The target was a helix-turn-helix transcriptional regulator from Burkholderiales.

Target sequence: MLREERKKLRNEPPKNLTAHEYAIAIEVALKREIGASRHAVKTLCKLTNASERTVQNWLAGVRGPSAVHLILLAQNFSSVRSTIMFLSGQEGQYAVGSEIIVDLLFEAIALLTQQ

Starting minibinder sequence: SIFFFFYELRRAARKIIERSDYQKAFNKLDEEGQEFIENLANLDDDADEDIVDNIFRRLLRIIAKLKA

The two are predicted to dock like this:
């Protein structure tokens, strides 16, 4: 198996989206919009009527929002709307250069450097 | 900003591969993750937005595996 064949296969997008990948994408979008402080938790609770534990799980990337909570978040945050577009395969004109992709890059680098 | 995006990705990927203080972390990636990082390090100057969705999804997958 030659390097170029493996390179082509690795450039192909993954066929499916996992729940954990979804959770991370929303975590990054929310942190960009509002951060992860105690104030951010209380604000998200008010906006969604979700419990503090539920909101903390969103901000930790442990569990993504339910469909209803996701819609409420999308009503309030452009980064959440952009993330939905990326996850739906609508990368085009709205997503190029998105700060969310840059934030994912920095998170991956941070995790790799923490070992 | 697309040029800055690809520049930052290529630079970070080369750093992860080349520096001794990152090499232990790079070796923790599975074959798919290592190959993706190598592909980023070798991005052509003519890369364009048609690979952005692939990059986004692959980054999510790497982060999910690292956090597992």

All structures and binding outcomes described here were computed rather than measured.

## Design 1

The binder received p.Ala25Gly, p.Glu35Lys, p.Asn39Asp and p.Val52Leu. Ala25 had touched target Leu112, Glu35 had paired with target Arg10, Asn39 had grazed that arginine, and Val52 had rested on target Phe86. The combination was predicted to improve binding and became the working design. Leu52 reached target Tyr94 and Ile101, while the other three made little or no contact. Leucine's longer hydrophobic reach may have contributed.

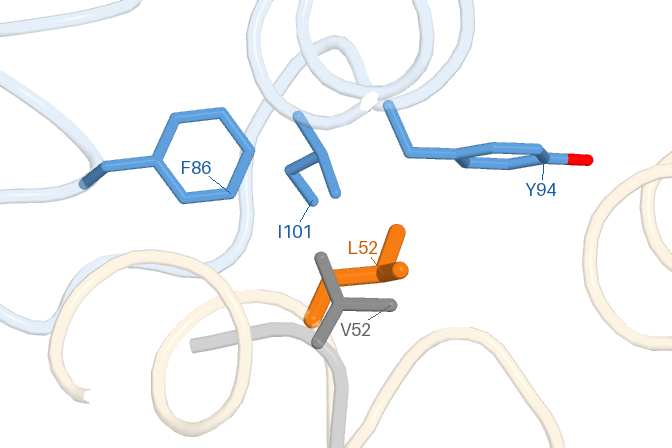
p.Val52Leu near target Phe86, Tyr94 and Ile101, with the old side chain gray, the new one orange and target residues blue. Dashes in these pictures mark polar contacts in a single prediction; the text counts only contacts that most of the models share.

## Design 2

In binder helix 4, p.Leu59Tyr and p.Leu60Ile replaced leucines that lay against target Leu104 and Leu105, and Glu21, Ile24 and Ala25, respectively. This design ranked far lower and was dropped. No reliable pose emerged; tyrosine's bulk or isoleucine's branch near the backbone may have disturbed a close fit.

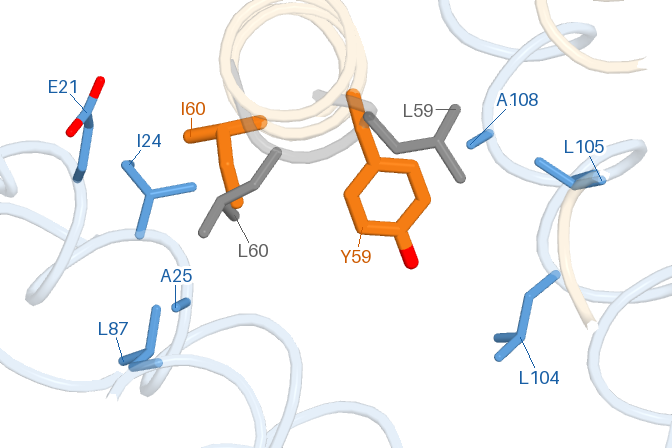
p.Leu59Tyr and p.Leu60Ile near target Ile24, Leu104 and Leu105.

## Design 3

Next came p.Glu49Ala, at a binder contact with target Tyr94, and p.Leu59Gln, beside target Leu104 and Leu105. The pair was expected to hurt greatly and was discarded. Ala49 only brushed target Glu91. Gln59 hydrogen-bonded to the backbone of target Ile101 but lost Leu105, probably a poor exchange on a hydrophobic surface.

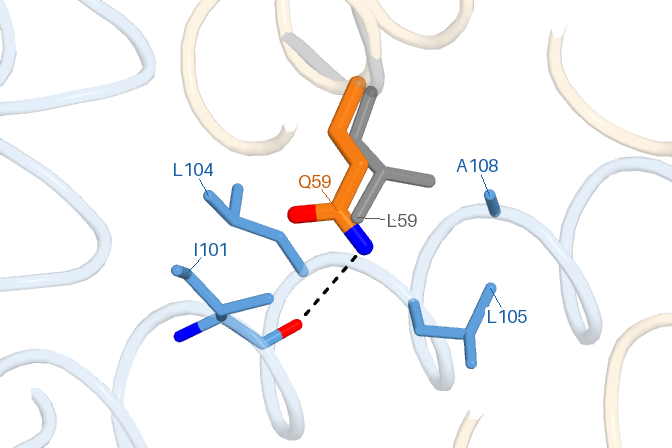
p.Leu59Gln among target Ile101, Leu104 and Leu105.

## Design 4

The mutations p.Glu8Leu and p.Asp50Ser removed two binder acids without steady target contacts. By the model, the result was far more likely to bind, and it became the working design. Leu8 stayed free and Ser50 skimmed target Glu91, but binder Ser1, Ile2 and Phe5 gained contacts with target Tyr94. The benefit may have been indirect, through the seating of helix 1.

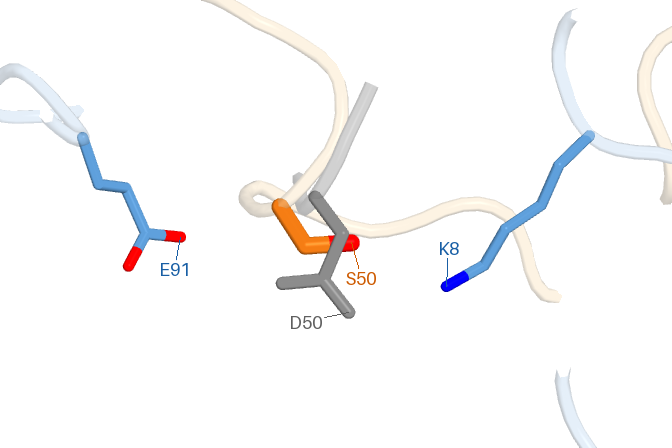
p.Asp50Ser with target Lys8 and Glu91.

## Design 5

Binder Asn54 had touched target Leu9 and Pro13 and hydrogen-bonded to the Asn11 backbone, while binder Ala64 grazed target His20, Glu21 and Ile24. Introducing p.Asn54Ser and p.Ala64Asn was predicted to impair binding severely, so neither was kept. The pose was uncertain, leaving a weakened loop contact and crowding at position 64 as possibilities.

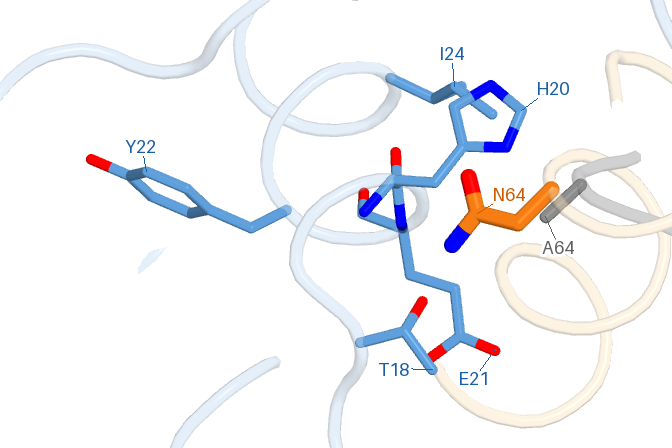
p.Ala64Asn, overlaid on the earlier pose, near target His20, Glu21 and Ile24.

## Design 6

Here p.Asp53Glu altered a binder contact with target Phe86 and Gly89, and p.Asn54Asp altered the contact with the target's Leu9–Pro13 loop. The design ranked much lower and was set aside. Glu53 lost Phe86 and approached the like-charged target Glu91. Asp54 lost the hydrogen bond, plausibly because a carboxylate cannot donate one as an amide does.

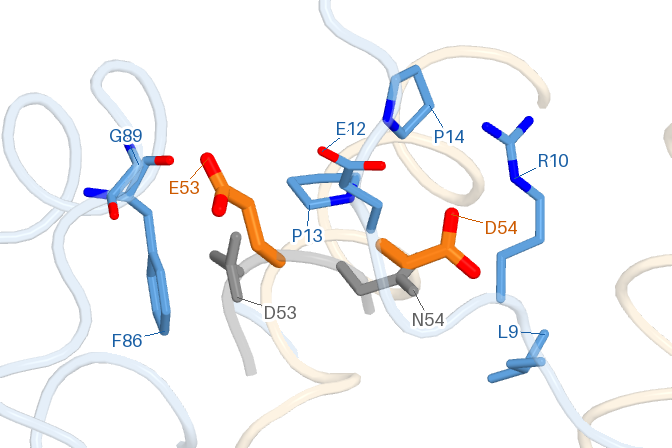
p.Asp53Glu and p.Asn54Asp near target Leu9, Pro13, Phe86 and Gly89.

## Design 7

With p.Asp53Pro came p.Phe56His. Binder Asp53 had touched target Phe86 and Gly89, and binder Phe56 had occupied a pocket including target Phe86, Leu87, Ile101 and Leu104. These mutations were expected to help and entered the working design. Pro53 added target Gln90, and the smaller His56 kept those four pocket contacts. Binder Ser50 and Asn54 gained hydrogen bonds to target Asn11 and the Glu12 backbone. Removing an acid near target Glu91 may have helped, though neither mutation was tested alone.

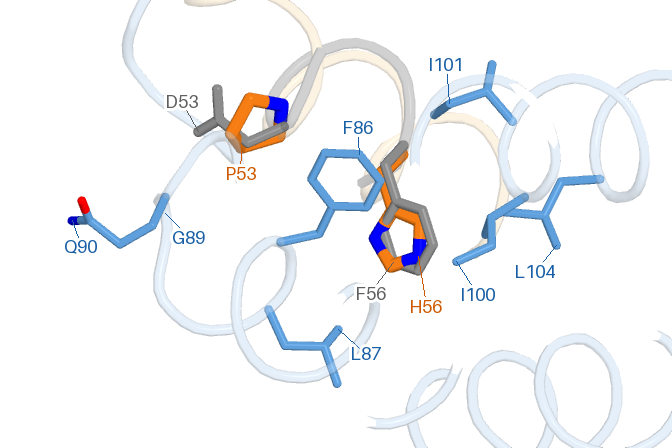
p.Asp53Pro and p.Phe56His near target Phe86, Leu87, Gly89 and Leu104.

## Design 8

This design combined p.Leu29Lys, p.Asp44Pro, p.Leu60His and p.Ala64Leu. Binder Leu29 had touched target Leu112, Asp44 nothing steadily, Leu60 a patch around target Ile24 and Leu104, and Ala64 target His20. The model found it far less likely to bind, and it was rejected. No dependable pose formed, perhaps because polar groups replaced two packing leucines.

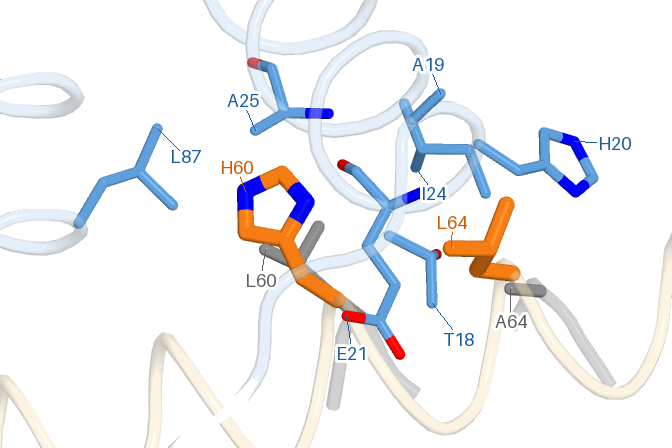
p.Leu60His and p.Ala64Leu, overlaid on the earlier pose, near target His20, Glu21 and Ile24.

## Design 9

Two binder glutamates were shortened by p.Glu38Ser and p.Glu49Ala; only Glu49 had a steady partner, target Glu91. Predicted binding was essentially unchanged, and the working design stood. Ser38 stayed free and Ala49 barely reached Glu91. Both acids seemed dispensable, which pointed to Gln59 as the likelier problem in design 3.

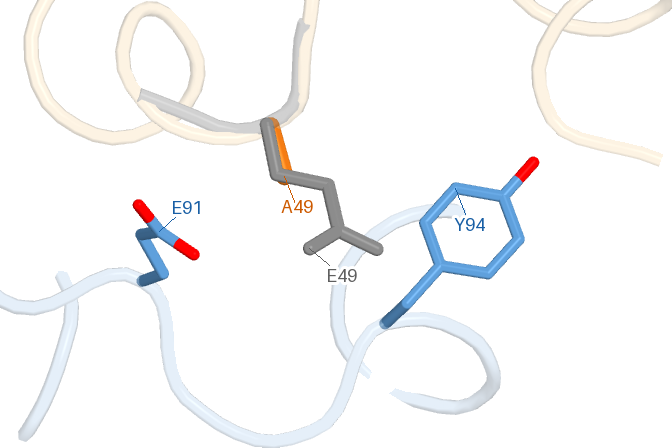
p.Glu49Ala with target Glu91 and Tyr94.

## Design 10

Near the binder's C-terminus, p.Leu66Ile and p.Lys67Arg were introduced. Leu66 had touched target Leu111, Leu112 and Gln115; Lys67 had touched Leu111 and formed salt bridges with target Glu27 and Glu107. The pair ranked lower and was not retained. Arg67 kept both bridges but traded Leu111 for Ile24, and Ile66 lost Gln115. Shape therefore seemed to matter alongside charge.

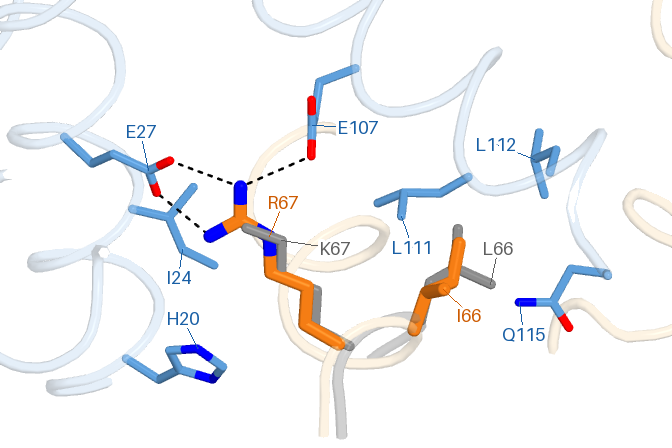
p.Leu66Ile and p.Lys67Arg near target Glu27, Glu107, Leu111 and Leu112.

## Design 11

The binder took p.Phe5Gln, p.Leu43Tyr, p.Glu49Met and p.Ile63Val. Phe5 had covered target Tyr94, Ser98, Ile101 and Val102, Leu43 had grazed target Leu9, Glu49 had touched target Glu91, and Ile63 had lain among target Ile24, Leu104, Glu107, Ala108 and Leu111. The set was expected to hurt and was abandoned. Val63 kept its partners, Tyr43 settled on Leu9, and Met49 barely met Glu91. Gln5 lost Tyr94 and Ile101, making the missing aromatic ring a plausible cause.

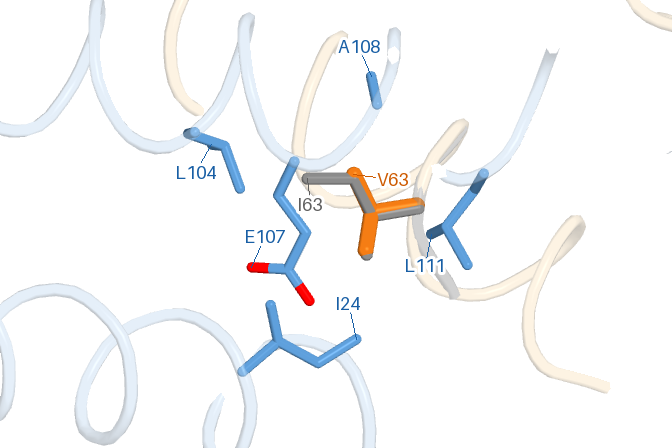
p.Ile63Val among target Ile24, Leu104, Ala108 and Leu111.

## Design 12

Binder helix 4 received p.Leu52Trp and p.Pro53Thr, where both old residues touched target Phe86, plus p.Ile63Met and p.Leu66Trp, where both touched target Leu111. A large impairment of binding was predicted, and the working design stayed. No credible pose was found; two tryptophans may have been too bulky.

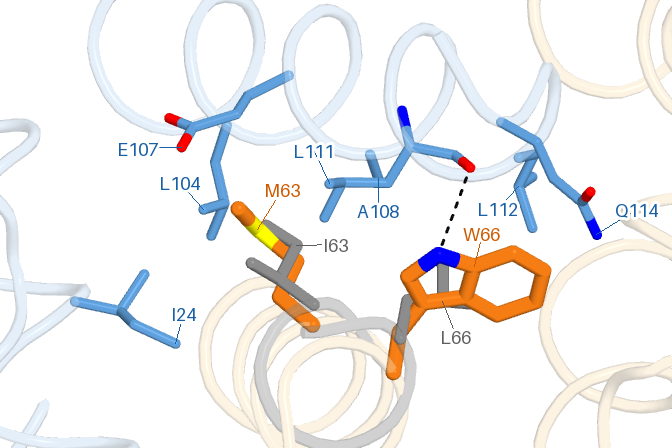
p.Ile63Met and p.Leu66Trp near target Leu104, Leu111 and Leu112.

## Design 13

The mutations were p.Ile2Val, p.Asn54Tyr, p.His56Trp and p.Ile63Met. Binder Ile2 had touched target Tyr94, Asn54 target Leu9 and Glu12, and both His56 and Ile63 the surface around target Leu104. This design ranked far lower and was discarded. Val2 lost Tyr94, Tyr54 exchanged its backbone hydrogen bond for contact with target Arg10, and Met63 lost Leu104. Trp56 touched more of its pocket, which apparently could not compensate.

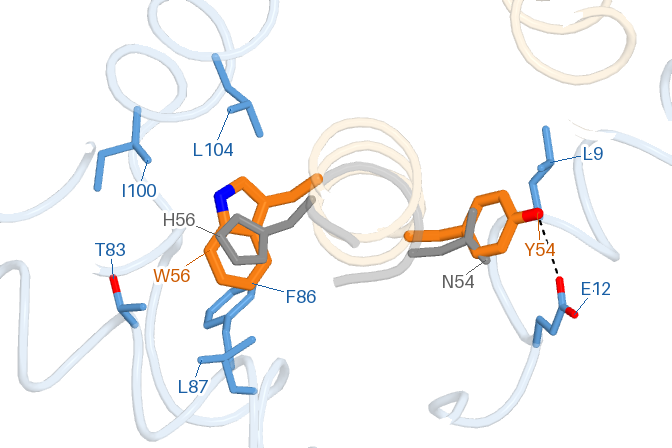
p.Asn54Tyr and p.His56Trp near target Leu9, Glu12, Phe86 and Leu104.

## Design 14

In the binder, p.Ile2Leu changed a contact with target Tyr94, and p.Ala47Lys changed a loop residue with no steady partner. The design ranked about level and was not adopted. Leu2 still met Tyr94 and Lys47 stayed free, suggesting that leucine could stand in for isoleucine here.

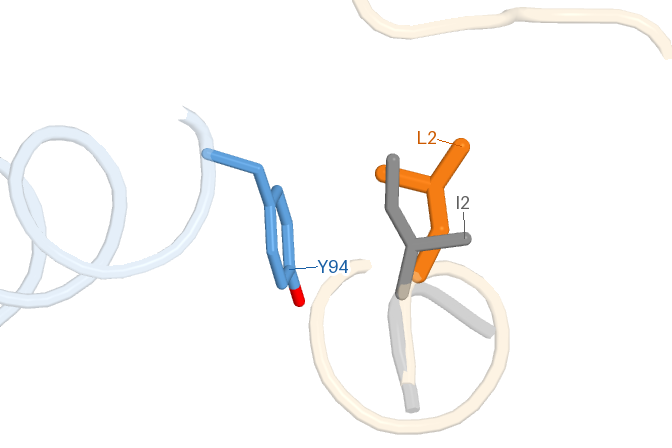
p.Ile2Leu beside target Tyr94.

## Design 15

Then p.Ile2Met, at the binder's contact with target Tyr94, accompanied p.Leu60Phe, facing target Glu21, Ile24, Ala25 and Leu104. Binding was much less likely by the model, and both were dropped. Met2 lost Tyr94, as did binder Ser1 and Phe5. Phe60 touched target Phe86 instead of Leu104, so its ring may have shifted the binder.

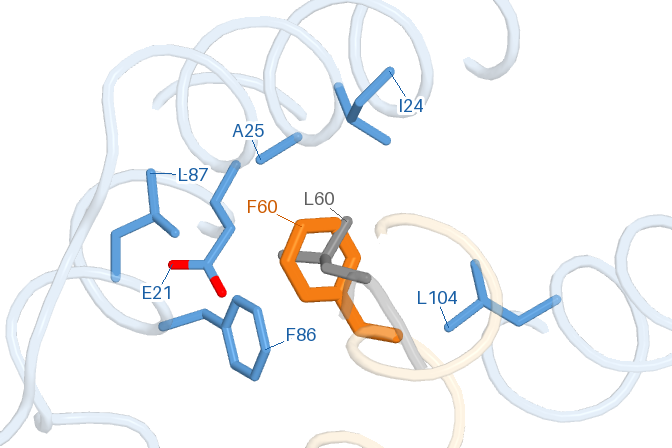
p.Leu60Phe among target Ile24, Phe86 and Leu104.

## Design 16

This design carried p.Ala12Val, p.Leu59Asn, p.Ile62Ala and p.Ala64Lys. Binder Ala12 and Ile62 had grazed target Leu105 and Ala108, respectively; Leu59 had touched target Leu104 and Leu105, and Ala64 target His20. The set was expected to hurt badly and was rejected. Its pose was unresolved, but polarity at 59 and bulk at 64 were again suspects.

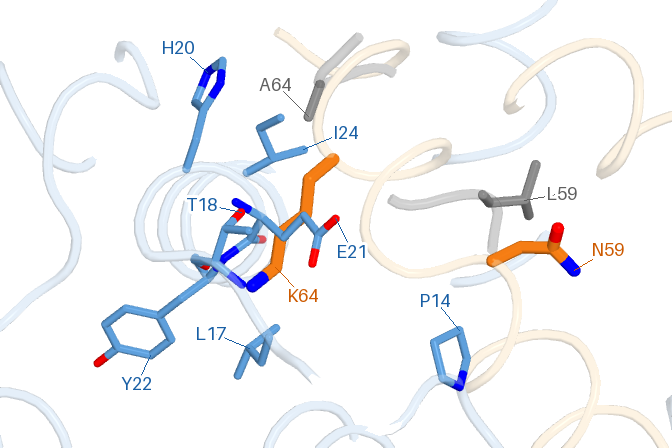
p.Leu59Asn and p.Ala64Lys, overlaid on the earlier pose, with target His20, Glu21 and Ile24.

## Design 17

Binder Asp39 had touched target Leu9, while binder Ala47 lacked a steady partner. With p.Asp39Glu and p.Ala47Ser, predicted binding hardly moved, so the working design remained. Glu39 kept Leu9 and Ser47 stayed free, consistent with tolerant peripheral positions.

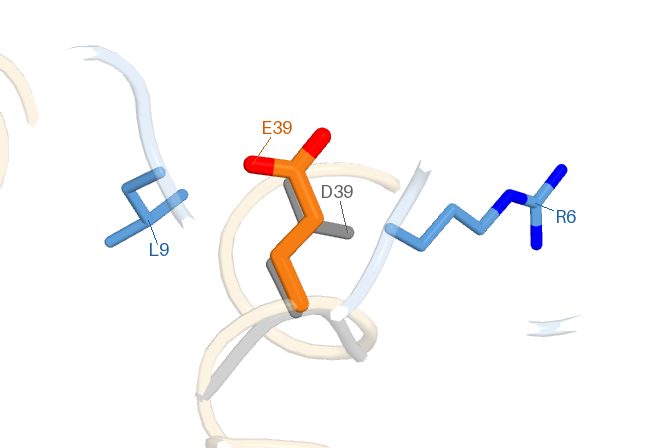
p.Asp39Glu near target Arg6 and Leu9.

## Design 18

The mutations p.Pro53Gln and p.Asn54Ser altered binder contacts with target Phe86, Gly89 and Gln90, and with target Leu9 and Glu12, respectively. The pair ranked far lower and was not kept. Gln53 hydrogen-bonded to the Phe86 backbone, Ser54 retained the Glu12 backbone bond, and both touched target Pro13. Hydrogen bonds apparently did not replace the lost packing.

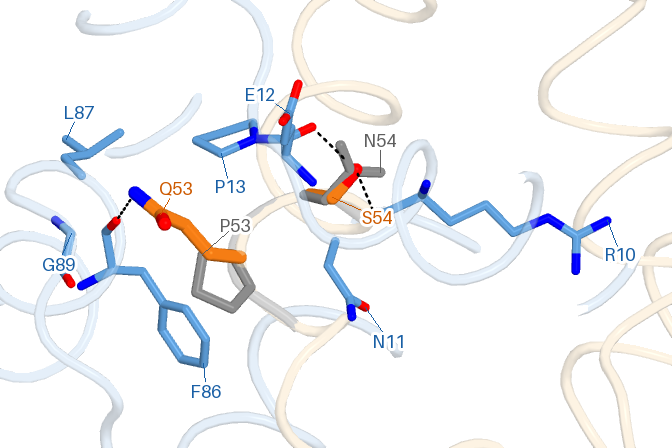
p.Pro53Gln and p.Asn54Ser near target Glu12, Pro13, Phe86 and Gly89.

## The resulting binder

Design 7 was the best overall, carrying the mutations from designs 1, 4 and 7. It ranked far above the start, with a confidently predicted interface.

Final sequence: SIFFFFYLLRRAARKIIERSDYQKGFNKLDEEGQKFIEDLANLDDDADESILPNIHRRLLRIIAKLKA

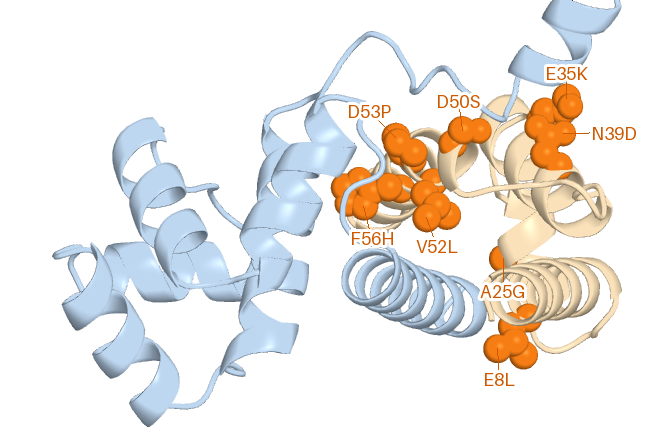
The final complex, with the target pale blue, the binder pale orange and side chains differing from the start as orange spheres.

## What the predictions favored

Binder helix 4 carried most of the interface. The predictions favored medium-sized aliphatic residues at Leu52, Leu59, Leu60, Ile63 and Leu66, against target Ile24, Phe86, Leu104, Leu105, Leu111 and Leu112. They also favored compact Pro53, a modest ring at His56 and a small Ala64. On binder helix 1, Phe5 and isoleucine or leucine at position 2 suited target Tyr94.

Polar contacts bordered this core. Binder Asn54 and Arg57 hydrogen-bonded to the backbone of the target's N-terminal loop, Arg61 paired with target Glu21, and Lys67 with target Glu27 and Glu107. Binder positions 38, 39, 47 and 49 tolerated some change.

The predictions argued against replacing binder Asn54, Leu59 or Leu60, enlarging Ala64, adding tryptophan to the core or placing an acid at position 53. Because mutations always came in groups, these preferences remained inferences.